Client: The target is a ferritin-like domain-containing protein from a Deltaproteobacteria bacterium: MLQDKNWSDWWRQFFGLSPAGYREIVKILQDRYIEEMQHVKRYAQHAEKMQYPQFRERLLRIAAEEARHGEWLAEKITLLGSHLPPVPQVLSTEKNSWRYLLADLEEENHCGAALIEKMQSVRNELPDIAEGLERIYEEGEKHRAELREMIMRSDPQSNGPG

The starting minibinder is: SRRERYQRQYRMLAELRRELQAIRLETPEVRRARREADEELEETTRAIEAYLRSGGGPPEEEERLARRIDKAIKRFARALRDLQEALNRARAAQ

In silico complex, binder last:
Amino acid sequence: MLQDKNWSDWWRQFFGLSPAGYREIVKILQDRYIEEMQHVKRYAQHAEKMQYPQFRERLLRIAAEEARHGEWLAEKITLLGSHLPPVPQVLSTEKNSWRYLLADLEEENHCGAALIEKMQSVRNELPDIAEGLERIYEEGEKHRAELREMIMRSDPQSNGPG
Amino acid sequence: SRRERYQRQYRMLAELRRELQAIRLETPEVRRARREADEELEETTRAIEAYLRSGGGPPEEEERLARRIDKAIKRFARALRDLQEALNRARAAQ
Repeated sequence: MLQDKNWSDWWRQFFGLSPAGYREIVKILQDRYIEEMQHVKRYAQHAEKMQYPQFRERLLRIAAEEARHGEWLAEKITLLGSHLPPVPQVLSTEKNSWRYLLADLEEENHCGAALIEKMQSVRNELPDIAEGLERIYEEGEKHRAELREMIMRSDPQSNGPG
Repeated sequence: SRRERYQRQYRMLAELRRELQAIRLETPEVRRARREADEELEETTRAIEAYLRSGGGPPEEEERLARRIDKAIKRFARALRDLQEALNRARAAQ
């Protein structure tokens, strides 16, 4: 009966995934979901502390884009029959806006590199999901470019956020 | 191969259609969600049939047919999730 069906196994078979391939892809999506949802909070908090008012709206737009990425990832995780992982809060305090922006750029670089390394295995198994991950990567490149611009316009020795 | 995958999917959809028709717990929400799932399942089945019938024509046509299948699968997956949630809610109300 449908209410007793193992839907994750049905979808795994529907997509032709081995149990190991299924577990790997679900983990890739879940890990990225955690990162995106942490980034939403992170960028919103940094916007509140931003010493430069002209950058506040740029950081809030980035947060909104990260939220859309998280929603897409949640949809795919659910489609594959898995559940959303908990999102631990990871907060850091920096001395000024320049340091906050530098930390954000480093985080974006790390997450982008990790995604590219895993992209090929997803593409081999589920090309449509890989296409969505590619769009997420491309938007991350835009975020990195915006962060670099804001960093160049920030004082690395200024006193305290905002 | 892609063709072999679609043939498997076609068979799995046919079996799932029979399971949809066998649902006994019929609240208004379940009935509505089943109707939507049936519609998307039928479109997915027809999209796969169109690909299988084509016999591997020009690459652009093959890709267009594959995109139709992908779109149909995404819509079907959403409809099926809605049905699963409707069934869960109906069982919880018993």

What does the site look like?

Consultant: It centres on the target's aromatic Trp7, Trp10, Trp11 and Phe14. The binder covers them with Met12, Leu13 and Leu16 from helix 1, and Ile73, Ala77, Leu80 and Gln84 from helix 3, while its Arg8 and Gln9 hydrogen-bond to the target's backbone. All structures and binding changes here are computed predictions, not observations.

Client: What happens with glutamate in place of Asp70 and alanine in place of Asn88, both in helix 3?

Consultant: Computed binding hardly moves, so the starting design remains the current lead. The longer Glu70 gains a salt bridge to target Lys76, without evident benefit. Position 88 makes no lasting contact either way.

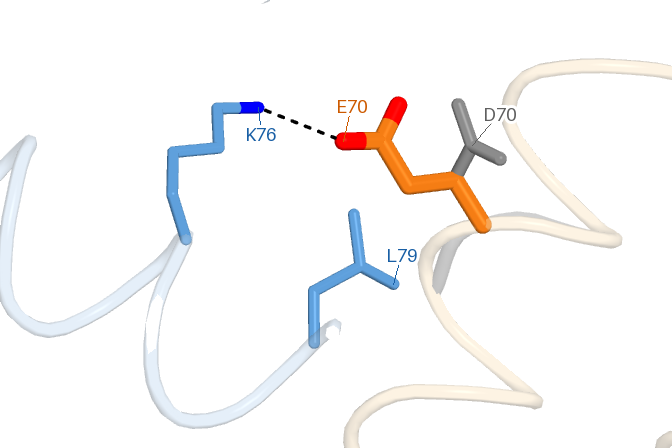
Glutamate in place of Asp70 near target Lys76 and Leu79, with the old side chain gray, the new orange and target residues blue. These views use one predicted model apiece and draw its polar contacts as dashes; the description keeps to bonds found in a majority of the models.

Client: And tyrosine in place of Arg8, arginine in place of Phe76 and phenylalanine in place of Leu80?

Consultant: Predicted affinity decreases sharply, and no reliable pose emerges. Losing Arg8's hydrogen bonds, or putting charge and bulk beside the target's tryptophans, could be responsible.

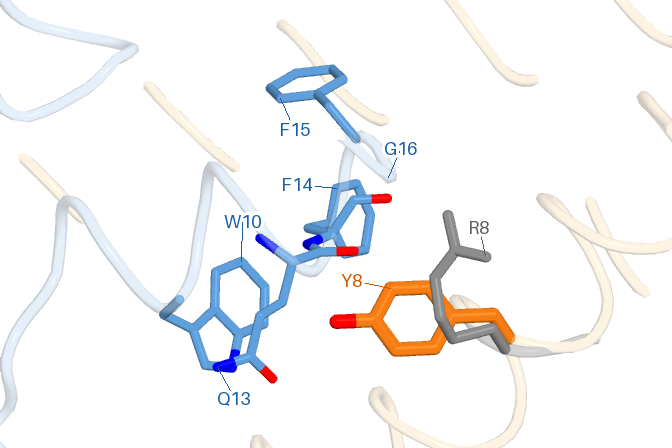
Tyrosine in place of Arg8, overlaid near target Gln13 and Phe14.

Client: What about valine in place of Leu16 and methionine in place of Glu19?

Consultant: The ranking is essentially unchanged. Valine still meets target Trp7 and Trp10. Methionine trades a salt bridge with target Lys5 for packing against that residue and target Trp7, perhaps an even exchange.

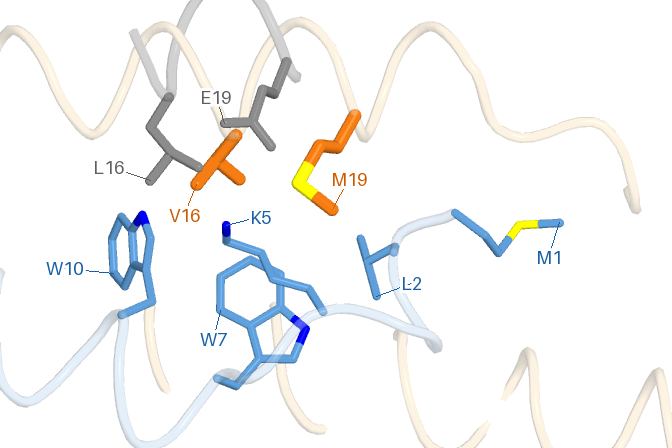
Methionine in place of Glu19 and valine in place of Leu16, near target Lys5, Trp7 and Trp10.

Client: Phenylalanine in place of Gln9, with glutamine in place of Arg91?

Consultant: Computed binding goes down steeply, leaving the pose uncertain. Phenylalanine's side chain cannot reproduce Gln9's hydrogen bond to the target's Phe14 backbone, and glutamine lacks the charge for Arg91's salt bridge to target Asp4. Either may matter.

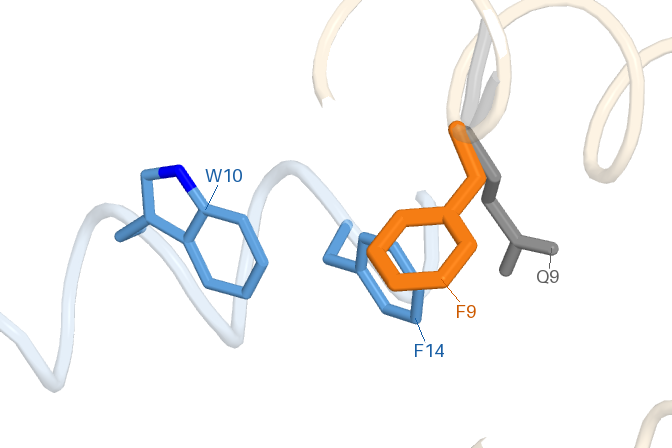
Phenylalanine in place of Gln9, overlaid near target Trp10 and Phe14.

Client: How about histidine in place of Ala77 and lysine in place of Arg91?

Consultant: Predicted affinity holds steady. Histidine keeps contact with target Trp11 and reaches its Thr78 and Gly81, while lysine loses arginine's bonds to target Gln3 and Asp4. Gains and losses may cancel.

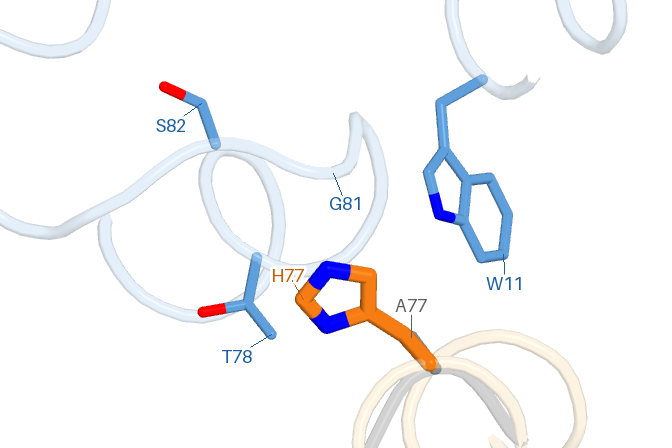
Histidine in place of Ala77, near target Trp11, Thr78 and Gly81.

Client: Suppose phenylalanine in place of Gln9 comes with leucine in place of Ile73?

Consultant: That ranks far worse, with no dependable pose. The recurring Gln9 edit is suspect, but reshaping Ile73, which rests against target Trp11 and Phe14, could also hurt.

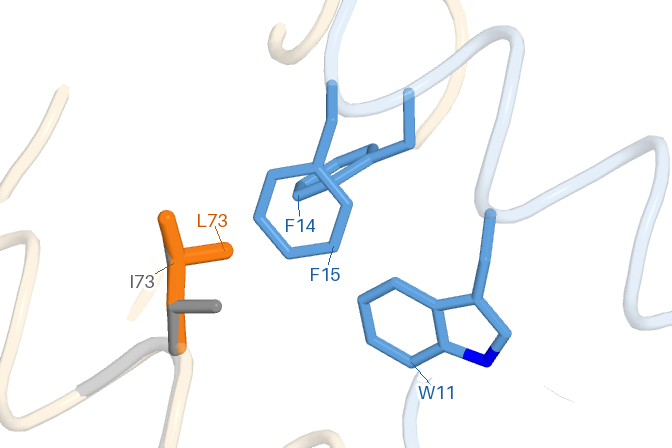
Leucine in place of Ile73, overlaid near target Trp11 and Phe14.

Client: Aspartate in place of Gln9, valine in place of Leu16 and lysine in place of Arg81?

Consultant: This step is predicted to impair binding severely, and the pose is unresolved. Val16 is tolerated in an earlier combination and Arg81 only grazes the target, so suspicion falls on aspartate, which is shorter than glutamine and lacks its hydrogen-bond donor.

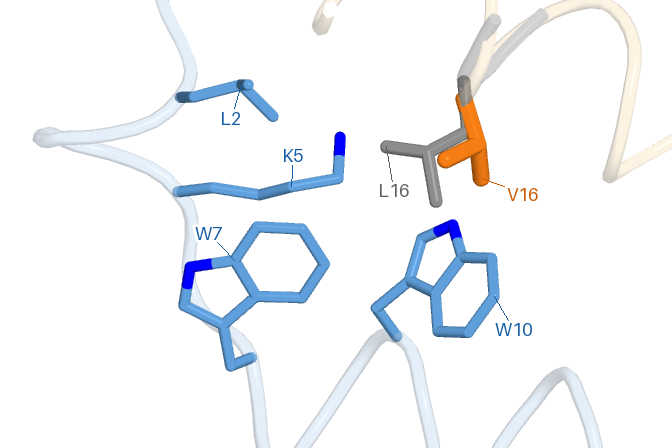
Valine in place of Leu16, overlaid near target Trp7 and Trp10.

Client: What of methionine in place of Arg8, tyrosine in place of Ile73 and arginine in place of Leu80?

Consultant: Computed binding goes far down, without a trustworthy pose. Plausibly, methionine forfeits hydrogen bonds, tyrosine crowds target Trp11 and Phe14, or arginine disrupts hydrophobic packing against target Trp7 and Trp11.

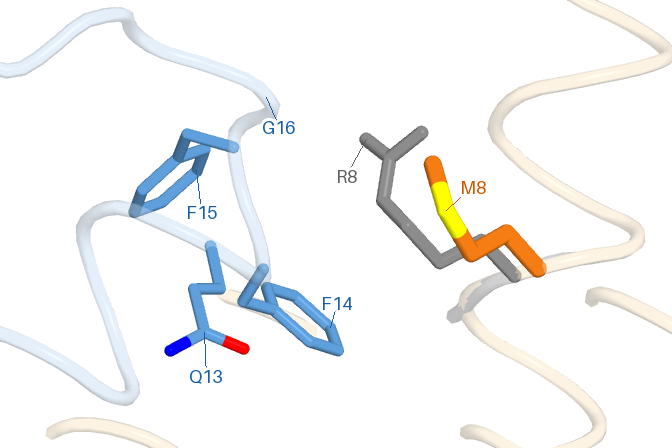
Methionine in place of Arg8, overlaid near target Gln13 and Phe14.

Client: And isoleucine in place of Asp70 with glutamine in place of Lys74?

Consultant: It ranks about level. Isoleucine touches target Asp128, a poor partner for a hydrocarbon, and glutamine merely brushes target Lys76.

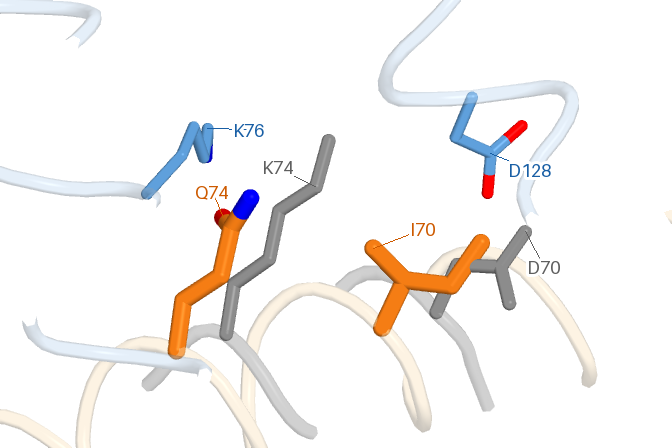
Glutamine in place of Lys74 and isoleucine in place of Asp70, near target Lys76 and Asp128.

Client: Glutamine in place of Met12, lysine in place of Arg78 and valine in place of Leu83?

Consultant: Predicted affinity decreases. Met12 lies across target Trp10, Gln13 and Phe14, whereas the more polar glutamine retains only Phe14. That is the likeliest cause, since the other two positions scarcely meet the target.

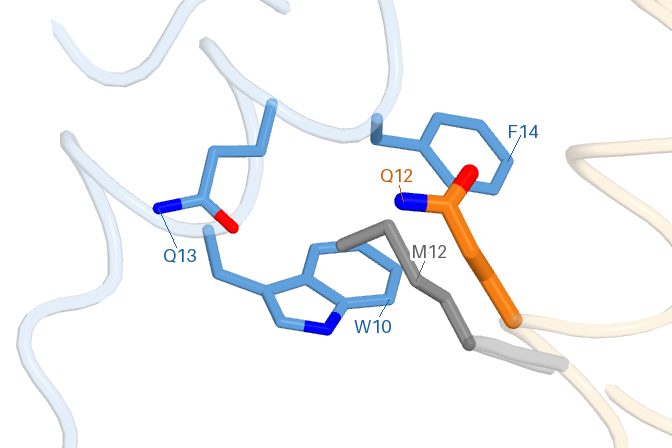
Glutamine in place of Met12, near target Trp10, Gln13 and Phe14.

Client: What about glutamate in place of Met12 and isoleucine in place of Arg78?

Consultant: The design ranks far worse and cannot be placed reliably. Arg78 has no stable contact to lose, so a negative charge against the target's aromatic rings is probably the problem.

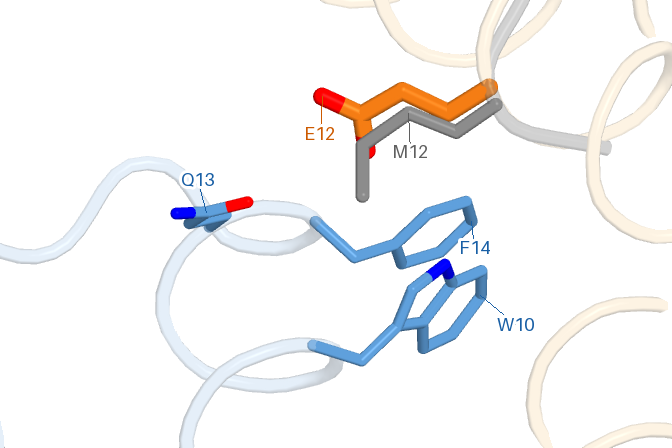
Glutamate in place of Met12, overlaid near target Trp10, Gln13 and Phe14.

Client: Tyrosine in place of Arg5, plus glutamate in place of Asp70?

Consultant: Computed binding stays about the same. Tyrosine settles against target Phe15, which arginine only skims, and Glu70 again pairs with target Lys76. Added contacts do not guarantee a gain.

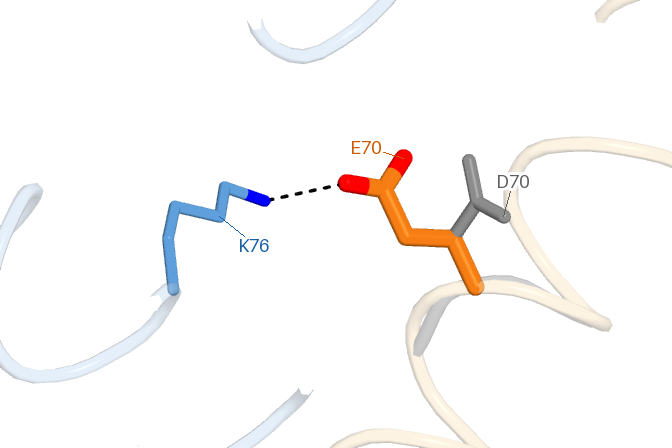
Glutamate in place of Asp70, near target Lys76.

Client: How about methionine in place of Arg5, leucine in place of Asp38 and valine in place of Lys74?

Consultant: Predicted affinity increases greatly, and this becomes the current lead. Where Lys74 has no stable contact, valine nestles against target Glu75, Thr78 and Leu79, plausibly extending helix 3's hydrophobic face. Met5 hardly reaches the target and helix 2's Leu38 makes no lasting contact, but no edit's contribution is isolated.

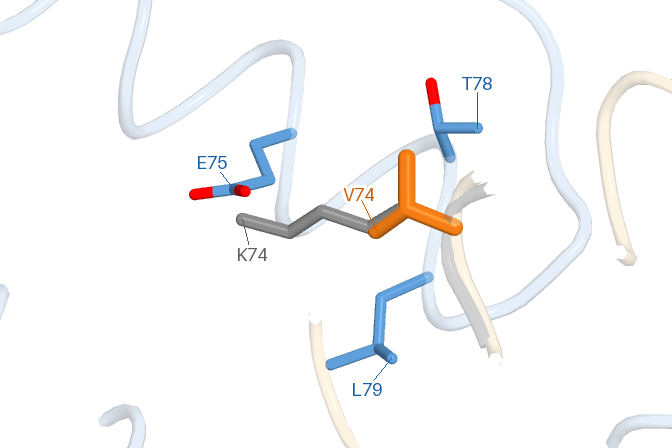
Valine in place of Lys74, near target Glu75, Thr78 and Leu79.

Client: From there, methionine in place of Arg8, aspartate in place of Leu16 and asparagine in place of Arg81?

Consultant: Computed binding goes down heavily. The binder shifts: Gln9 loses its hydrogen bond, Met12 leaves target Trp10 and Gln13, and position 81 gives up the current lead's bonds to target Ser82 and His83. Aspartate hydrogen-bonds to target Trp10, but its charge probably suits that aromatic surface poorly.

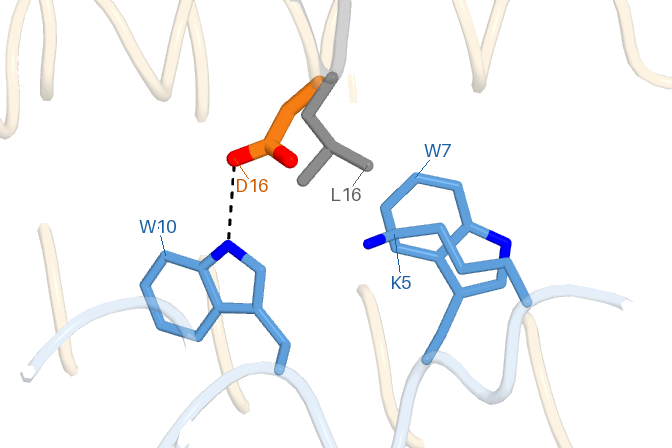
Aspartate in place of Leu16, near target Lys5, Trp7 and Trp10.

Client: What do glutamate in place of Asp70 and alanine in place of Asn88 do on the current lead?

Consultant: Here they are predicted to improve binding, and both carry forward. Asp70 already pairs with target Lys76 in this design; glutamate keeps that bridge and also reaches target Leu79, while Ala88 stays out of contact. The same pair is neutral on the starting design, so its benefit seems to depend on context, perhaps neighbouring Val74.

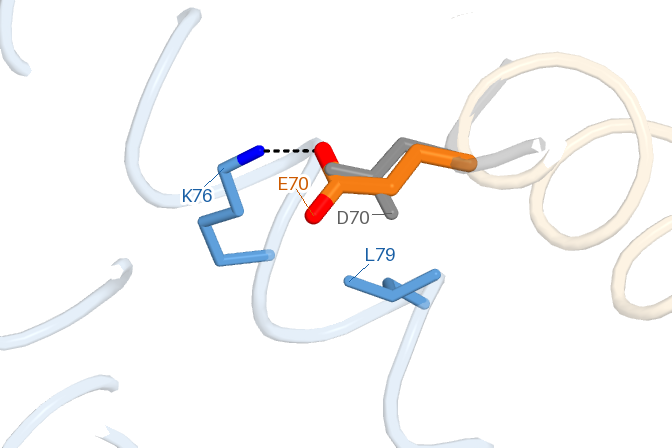
Glutamate in place of Asp70, near target Lys76 and Leu79.

Client: Valine in place of Leu16, valine in place of Leu20 and serine in place of Val74?

Consultant: That ranks far worse than the current lead. Val16 keeps its tryptophan contacts, but Val20 nearly loses target Leu2, and small, polar serine surrenders the packing against target Thr78 and Leu79. Reduced hydrophobic coverage is the likely cost.

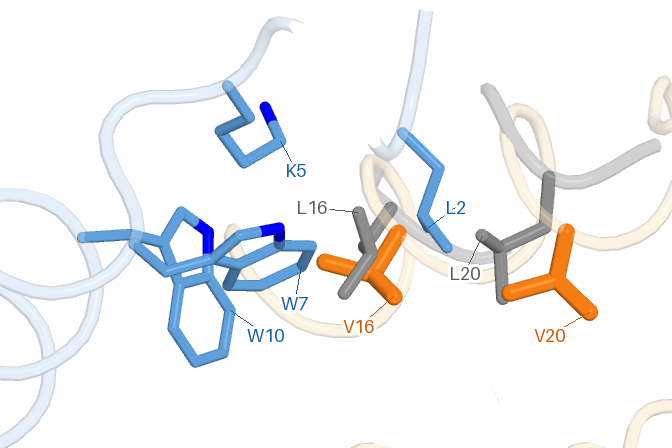
Valine in place of both Leu16 and Leu20, near target Leu2, Trp7 and Trp10.

Client: And lysine in place of Arg2, phenylalanine in place of Leu16 and valine in place of Ile23?

Consultant: Predicted affinity is little changed, so the current lead stays. Lysine preserves a salt bridge to target Asp128, and the loop's Val23 still meets target Leu2. Phenylalanine adds contacts with target Leu2 and Lys5, possibly offset by lost packing from binder Leu20 and Phe76.

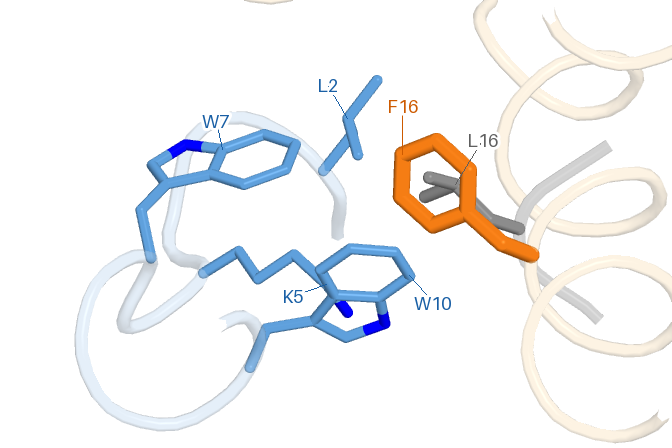
Phenylalanine in place of Leu16, near target Leu2, Lys5, Trp7 and Trp10.

Client: Which design is best overall?

Consultant: The one carrying Met5, Leu38, Glu70, Val74 and Ala88, which ranks far better than the start: SRREMYQRQYRMLAELRRELQAIRLETPEVRRARREALEELEETTRAIEAYLRSGGGPPEEEERLARRIEKAIVRFARALRDLQEALARARAAQ

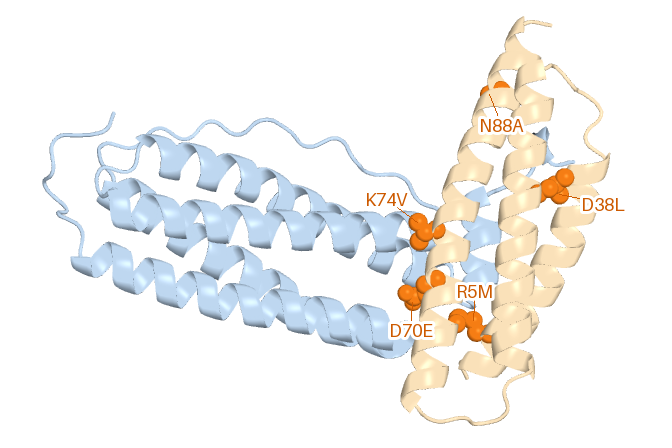
The final complex, with the target pale blue, the binder pale orange and side chains that differ from the start as orange spheres.

Client: So what does this target want from a binder?

Consultant: The predictions favor hydrophobic cover for its tryptophans and Phe14, supplied by binder Met12, Leu13, Leu16, Ile73, Phe76, Ala77 and Leu80, with Gln9 hydrogen-bonding to the target's backbone. They also favor a compact hydrophobic residue at binder position 74, against target Thr78 and Leu79, and alongside it Glu70, reaching target Lys76 and Leu79. Binder position 16 can accommodate valine or phenylalanine in some combinations.

They argue against replacing the binder's Gln9, putting polar residues at 12, adding charge at 16, 76 or 80, or trimming 20 and 74 together. Because the edits come in groups, each single-position preference remains an inference.